Designing an antibody against a 2Fe-2S ferredoxin-type domain

A glutamate on a short helix of the target sits where the antibody's two variable domains meet, surrounded by side chains from both. The target is a 2Fe-2S ferredoxin-type domain-containing protein from Bdellovibrionota, possibly just one domain of it.

Target sequence: MQIITIVGRASGREQKLEVPGEDYSQNLLFWLRDQGVTIASSCDGDGVCKRCYIQNGWLTCQMTVGEFLIQEPSGRIEVGYL

Starting antibody Fv: VH: QVQLQQPGTDLVKPGASVKLSCKASGYTFIRHAMHWVKQRPGQGLEWIGNIEPYNGKINQNEKFKNKATLTVDKSSSTAYMHLSSLTSEDSAVYYCAIRKTHVLYWGQGTTLTVSS VL: DIVMTQSQKFMSTSVGDRVSVTCKASQNDNLGVAWYQQKPGQSPKALIYSNDKRHSGVPDRFTGSGSGTDFTLTISDVQSEDLTEYFCEQRQVLPITFGGGTKLEIK

A model of the two together, with the target as the first chain:
């Protein structure tokens, strides 16, 4: 089972989130919010506001959970607070 | 509050098709996949598949690949399941459901009766 | 497909008793199972997720336990409204599969 690790830049704390097969097709921004992870967005996932980015310029609203794991095999997502 | 509104019953003849609807409210429709589940007496619950309203992606149980077609209408926050070539084996209660906070929230179900 | 087996289709119990409903997965499930209650003529309602975490608003008398392949829903101090049907669910691997159900009946 794949793991996404949320890393807080301020605290250095980590939260490991399990990714079941059901979740791979879900929009990454929506998945993160459902896990309780805060990512900014004013366009509700349209990508126009470009505020839903994480490290390396990934726009979380423009990719699925599965696509992220292919592009970022480490499964790490850095956020300001955790 | 998550609300998934389904018509209560539908009666159809063998060989026909039917399109079952599920109107969502109380949450952001595009953020959660819509699941469909079949329940027959004595057969338990069978997962048919789901559809992601955001991008139209479908995961489907192979058992239902040639029976059910899943669609959504984002503008009306409504999901649909089309069932084709109906037989008595298709008589069941059909639920729509969404996953939120690790659990499924279920509609009230549509009872489909296929009878000559 | 992961088969979820609830070996007892019916269980007899009495109000005030403690009863345990079991569910066995055909493969190891590390994500955790969910449990649902279904009353006659109603849709399922969530009780437990991730093996042992109670869904919001569920009475304390419902507890979940187990890991790996063996999972249990325990109802302490059974109430008359608890005499209904219970299903387990796995979602680790598609297709999502459910247990066959266990109906609690008055002894």
């Amino acid at each position: 089972m794949q793991i996404i690790t949320i890393v807080g830049r301020a605290s250095g704390r980590e939260q490991k989130l399990e990714v079941p097969g059901e979740d791979y097709s879900q929009n990454l921004l929506f998945w993160l919010r459902d896990q309780g992870v805060t990512i900014a967005s004013s366009c509700d996932g349209d990508g126009v506001c470009k505020r839903c980015y994480i490290q390396n310029g990934w726009l979380t609203c423009q990719m699925t959970v599965g696509e992220f794991l292919i592009q970022e095999p480490s499964g790490r997502i850095e956020v300001g607070y955790l | 509050q998550v609300q998934l509104q389904q018509p209560g019953t539908d009666l159809v003849k063998p060989g026909a098709s039917v399109k079952l609807s599920c109107k969502a409210s109380g949450y952001t429709f595009i953020r959660h996949a819509m699941h469909w589940v079949k329940q027959r007496p004595g057969q338990g619950l069978e997962w048919i598949g789901n559809i992601e309203p955001y991008n139209g992606k479908i995961n489907q149980n192979e058992k239902f690949k040639n029976k059910a077609t899943l669609t959504v209408d984002k503008s009306s926050s409504t999901a649909y399941m089309h069932l084709s070539s109906l037989t008595s084996e298709d008589s069941a209660v059909y639920y729509c459901a969404i996953r939120k906070t690790h659990v499924l929230y279920w509609g009230q179900g549509t009872t489909l009766t296929v009878s000559s | 497909d992961i088969v979820m087996t609830q070996s007892q289709k019916f269980m007899s119990t009495s109000v005030g008793d403690r009863v345990s409903v079991t569910c066995k997965a055909s493969q190891n499930d590390n994500l955790g199972v969910a449990w649902y209650q279904q009353k006659p003529g109603q849709s399922p309602k969530a009780l437990i997720y991730s093996n042992d975490k109670r869904h919001s608003g569920v009475p304390d008398r419902f507890t979940g336990s187990g890991s790996g392949t063996d999972f249990t829903l325990t109802i302490s101090d059974v109430q008359s409204e608890d005499l209904t049907e219970y299903f387990c669910e796995q979602r680790q691997v598609l297709p999502i599969t459910f247990g066959g159900g266990t109906k609690l009946e008055i002894k």

That glutamate is E22. Numbering is sequential along each chain; antibody residues are marked VH or VL, and the rest belong to the target. Every structure and outcome here is a computed prediction, untested by experiment. Each candidate is compared with the best so far, the working design.

1. How does VH E52->H fare against the starting design? Far worse, by prediction. The CDR-H2 glutamate rests against target S25 and Q26, whereas the histidine variant cannot be placed reliably. A rigid ring may fit this polar loop poorly. The starting design remains the working design.

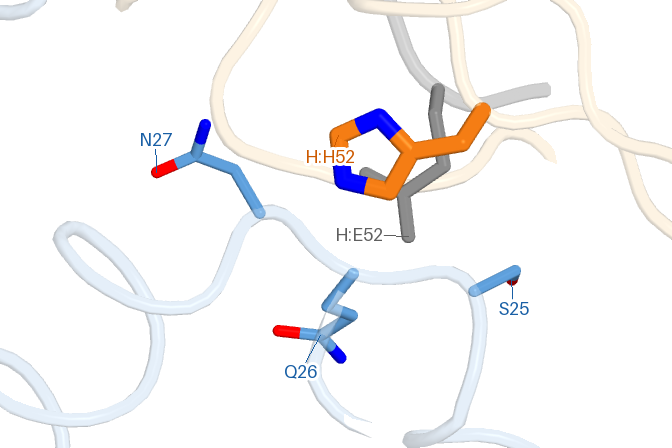
VH E52->H near target S25, Q26 and N27, with the old side chain gray, the new one orange and target residues blue. Throughout, dashed lines are the polar contacts of just the one model drawn; only those that persist from model to model count as bonds in the text.

2. Are VH H32->Y and VH T101->Q together likely to harm binding? No, they are predicted to help. Both original residues only graze target D34. The tyrosine does likewise, while the glutamine in CDR-H3 makes a backbone hydrogen bond to D34. That bond may contribute, but neither substitution is tried alone. Both enter the working design.

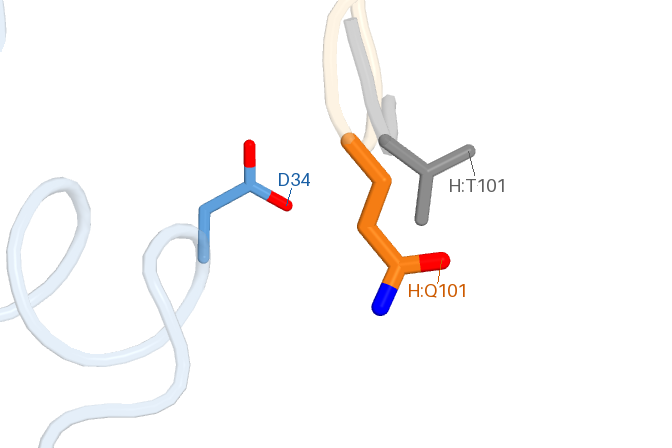
VH T101->Q beside target D34.

3. With VL L94->H, is binding tightened or loosened? Greatly loosened, by the look of the model. The CDR-L3 leucine lies against target G21 and E22, and with histidine no dependable complex emerges. A polar ring may be a poor replacement for the leucine's close nonpolar fit. Leucine stays.

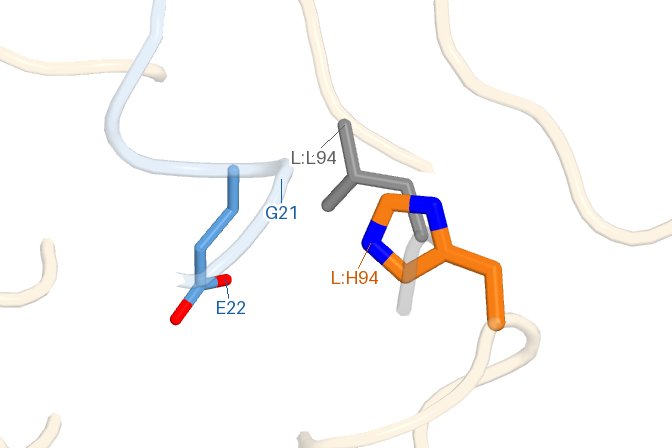
VL L94->H beside target G21 and E22.

4. Does VH E52->N make the association less stable? Yes, it is computed to be less stable. In the working design, the glutamate nestles against target S25 and Q26, hydrogen-bonding to S25 and the Q26 backbone. Asparagine makes only a hydrogen bond to the S25 backbone, probably because it is too short to do more. Glutamate is retained.

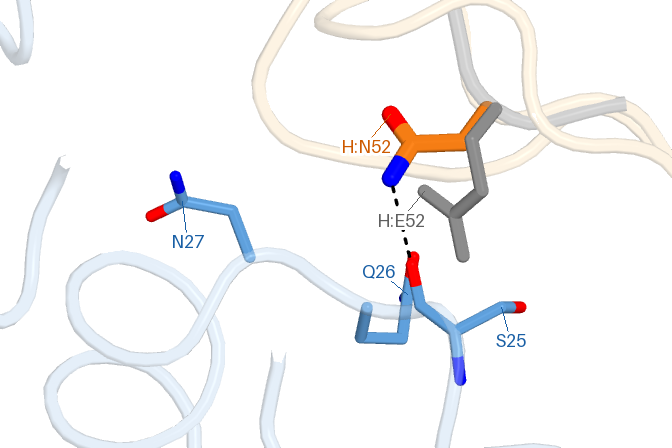
VH E52->N near target S25, Q26 and N27.

5. What is the expected effect of VH I30->R on binding? Essentially none. The CDR-H1 isoleucine leans on target F30. Arginine instead forms salt bridges with D44 and D46 and a hydrogen bond to the D44 backbone. The new polar contacts may merely repay the lost hydrophobic one, and the working design keeps isoleucine.

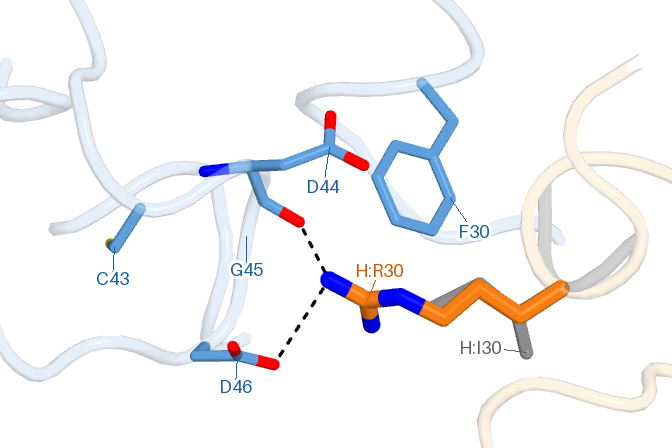
VH I30->R with target F30 and the stretch from C43 to D46.

6. Is binding increased, decreased or unchanged by VL R91->Y? Sharply decreased, in the prediction. This CDR-L3 arginine lies along target E22 and forms salt bridges with both E22 and D23. The tyrosine variant finds no trustworthy position, plausibly because a neutral ring cannot balance those adjacent acids. Arginine stays.

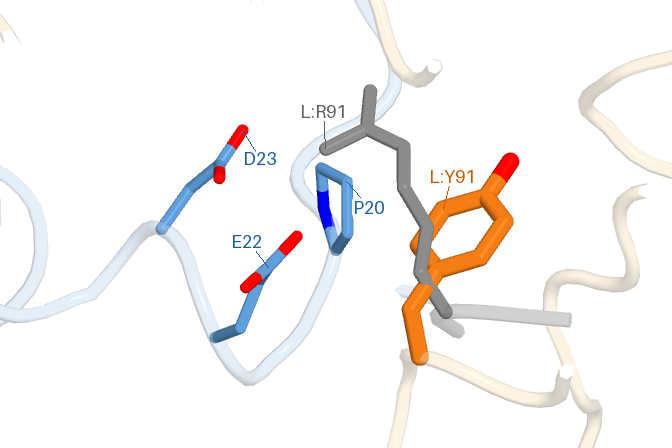
VL R91->Y near target P20, E22 and D23.

7. How does VH R99->D compare with the working design? It is predicted to fare much worse. From CDR-H3, the arginine presses against target E22 and pairs with its charge. Aspartate yields no credible binding arrangement; it removes the positive partner and would presumably repel E22. The substitution is dropped.

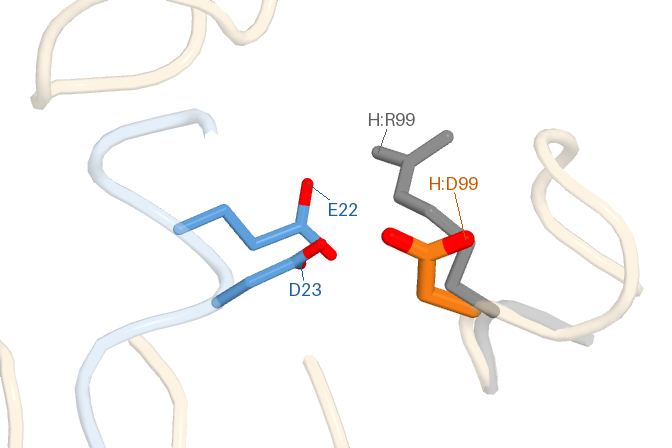
VH R99->D laid onto the earlier design's pose, with target E22 and D23.

8. Are VH E52->Y and VL R91->Y jointly likely to be harmful? Yes, very harmful, according to the model. They replace the glutamate that holds target S25 and Q26 and the arginine that bridges E22 and D23, and the complex is left uncertain. VL R91->Y alone already does comparable damage, so we learn little about tyrosine at VH 52. Neither is kept.

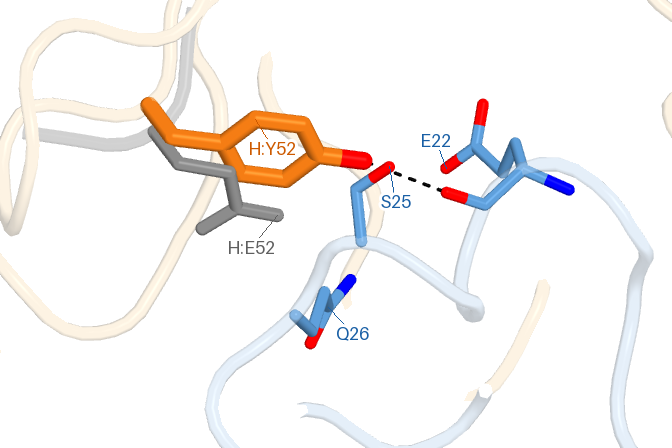
VH E52->Y with target E22, S25 and Q26.

9. Do VL R91->G and VL L94->I tighten or loosen binding? They loosen it severely, as modelled, leaving no reliable placement. Glycine removes the side chain that pairs with target E22 and D23, while isoleucine moves the branch point of the one against G21 and E22. The lost charge is the likelier cause, though the pair cannot prove it. Both are discarded.

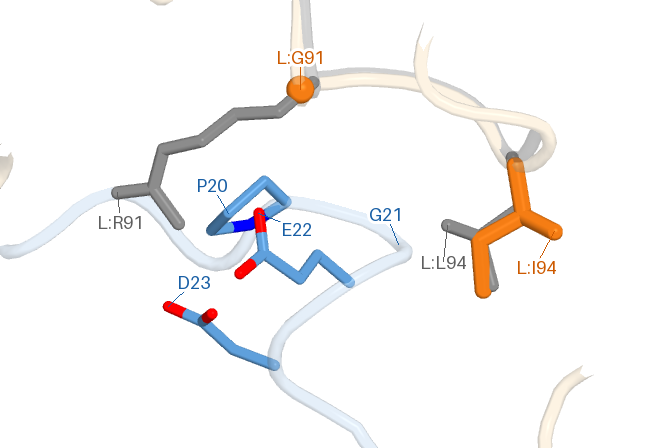
VL R91->G and VL L94->I laid onto the earlier design's pose, with target P20 to D23.

10. Do VH I30->E and VH R99->H destabilize the association? Yes, its predicted stability falls steeply, and no convincing complex forms. Glutamate puts a charge where isoleucine meets target F30. Histidine, shorter than arginine and mostly neutral, is unlikely to preserve the salt bridge to E22. Either could be responsible, and neither is carried forward.

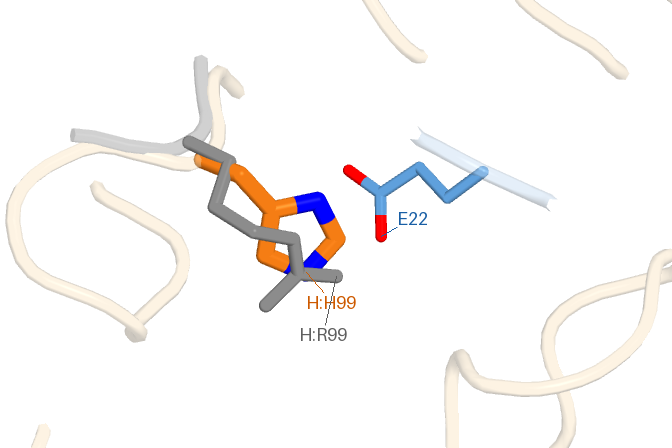
VH R99->H laid onto the earlier design's pose, with target E22.

11. What should we expect of VH R31->Y? It is expected to diminish binding. The CDR-H1 arginine touches target F30 and makes a backbone hydrogen bond to Q26, but sits near the like charge of R33. Tyrosine keeps F30 and adds contact and a hydrogen bond with D44. However, the Q26 bond disappears and VL R91 no longer lies snugly along E22, losses that may outweigh the gains. The working design stands.

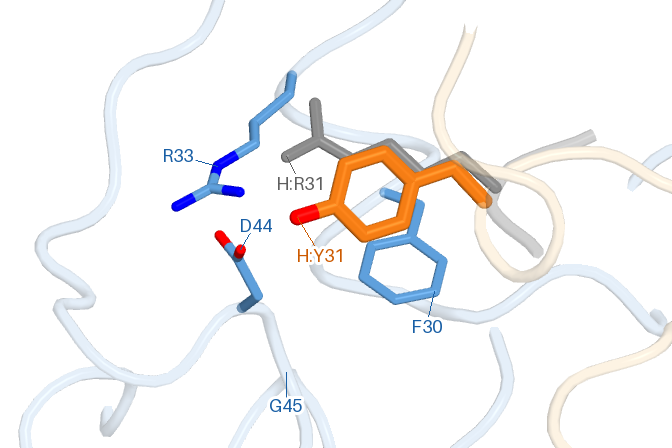
VH R31->Y among target F30, R33, D44 and G45.

12. How would you classify the effect of VH R31->L with VH K100->F? As a large predicted decrease in binding. The arginine engages target Q26 and F30, while the CDR-H3 lysine only brushes D34. With hydrophobic side chains in both places, the antibody cannot be positioned with confidence. The contacts do not reveal which substitution is responsible, and both are set aside.

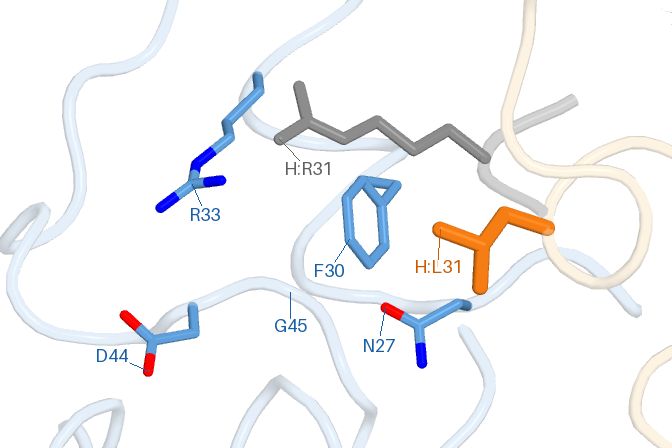
VH R31->L among target N27, F30, R33, D44 and G45.

13. How does VH R31->E fare against the working design? Better, by prediction. Glutamate preserves the backbone hydrogen bond to target Q26 and the contact with F30, and it replaces the like-charge encounter with R33 by a salt bridge. Compared with tyrosine, the advantage seems to be complementing R33 while keeping the existing fit. It joins the working design.

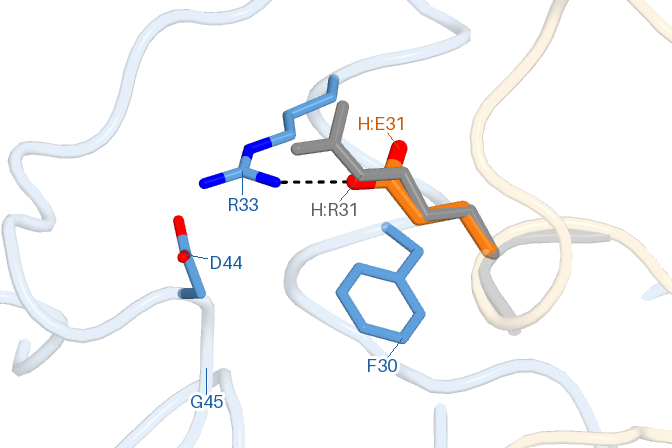
VH R31->E among target F30, R33, D44 and G45.

14. Is VH H102->R likely to hurt binding? No, it is predicted to be neutral. The CDR-H3 histidine scarcely reaches target D34 and Q35, whereas arginine hydrogen-bonds to Q35. A bond at the edge of an interface competes with water, which may be why it adds so little. Histidine remains.

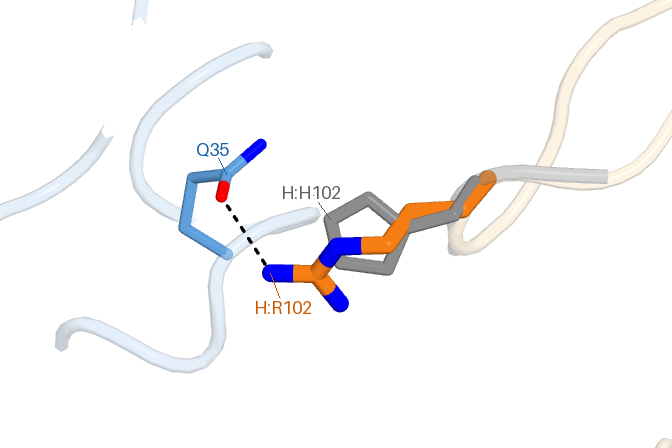
VH H102->R beside target Q35.

15. With VL G32->F and VL R91->Y, is binding tightened or loosened? Loosened, the model suggests. The CDR-L1 glycine has no lasting target contact, while phenylalanine covers E18, V19 and P20. Tyrosine keeps the arginine's contact with P20 and makes a backbone-to-backbone hydrogen bond with E22, but forfeits the salt bridges to E22 and D23. The antibody shifts: VH Y32 and VH Q101 gain contacts with D34, while VH E31 loses its Q26 bond and VH E52 its close fit against S25 and Q26. The added surface apparently cannot cover these losses, and neither substitution is kept.

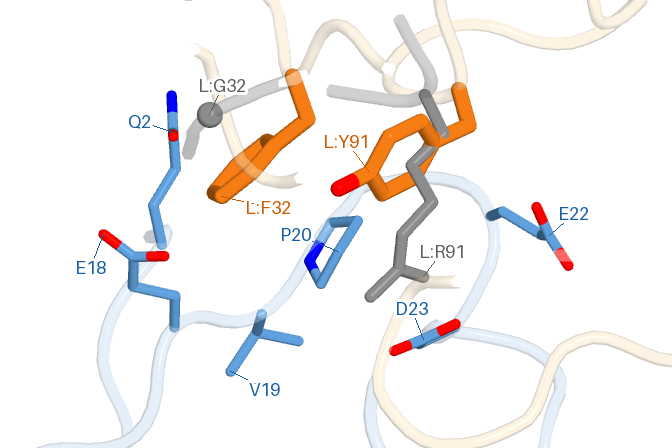
VL R91->Y and VL G32->F with target Q2, E18, V19, P20, E22 and D23.

16. Does VL Q92->D make the association less stable? No, computed stability is about the same. Both CDR-L3 residues touch target M1 and make a backbone-to-backbone hydrogen bond with G21, which needs no particular side chain. Elsewhere, VH Y32 settles against D34 and VL R91 gains a backbone bond with E22, while VH E52 eases off S25 and VL L31 off M1 and E18. These changes seem to cancel, so glutamine stays.

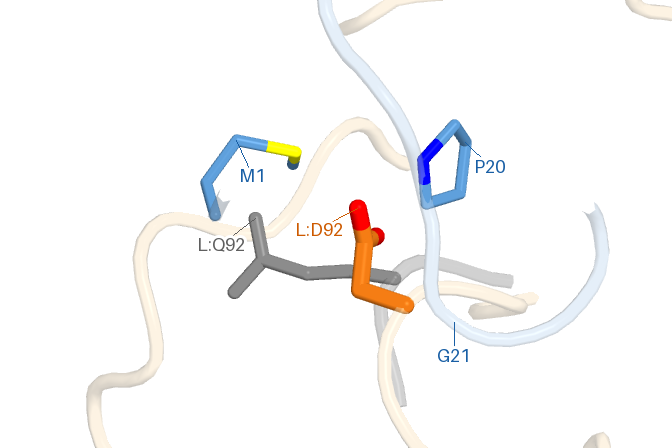
VL Q92->D near target M1, P20 and G21.

The best design overall is candidate 13, carrying VH R31->E, VH H32->Y and VH T101->Q. It is predicted to bind far better than the starting design, with moderate confidence in the modelled interface.

Final antibody Fv: VH: QVQLQQPGTDLVKPGASVKLSCKASGYTFIEYAMHWVKQRPGQGLEWIGNIEPYNGKINQNEKFKNKATLTVDKSSSTAYMHLSSLTSEDSAVYYCAIRKQHVLYWGQGTTLTVSS VL: DIVMTQSQKFMSTSVGDRVSVTCKASQNDNLGVAWYQQKPGQSPKALIYSNDKRHSGVPDRFTGSGSGTDFTLTISDVQSEDLTEYFCEQRQVLPITFGGGTKLEIK

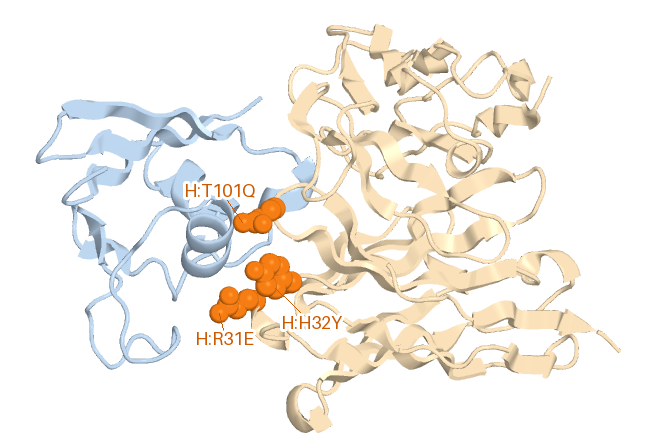
The whole final complex, with the target pale blue, the antibody pale orange and the side chains that differ from the start as orange spheres.

So what does this target want from a binder? The predictions favor long, positive side chains at its acidic center: VL R91 for E22 and D23, and VH R99 for E22. Around them, VL L94 and VL I96 supply nonpolar contact and VH H35 a hydrogen bond, though the last two are never varied. The S25–Q26 loop is best served, among the residues tried, by the reach and hydrogen bonding of VH E52.

Near F30 and R33, the predictions favor an acid at VH 31, with VH I30 and the unvaried VH Y54 against the aromatic ring. VH Y32 and VH Q101 are favored as a pair beside D34, while VH 30, VH 102 and VL 92 each tolerate the single substitution tried there. They argue against removing either central arginine, putting histidine at VL 94 or VH 52, shortening VH 52, facing R33 with a positive charge, or gaining peripheral contacts at the cost of those with E22 and Q26.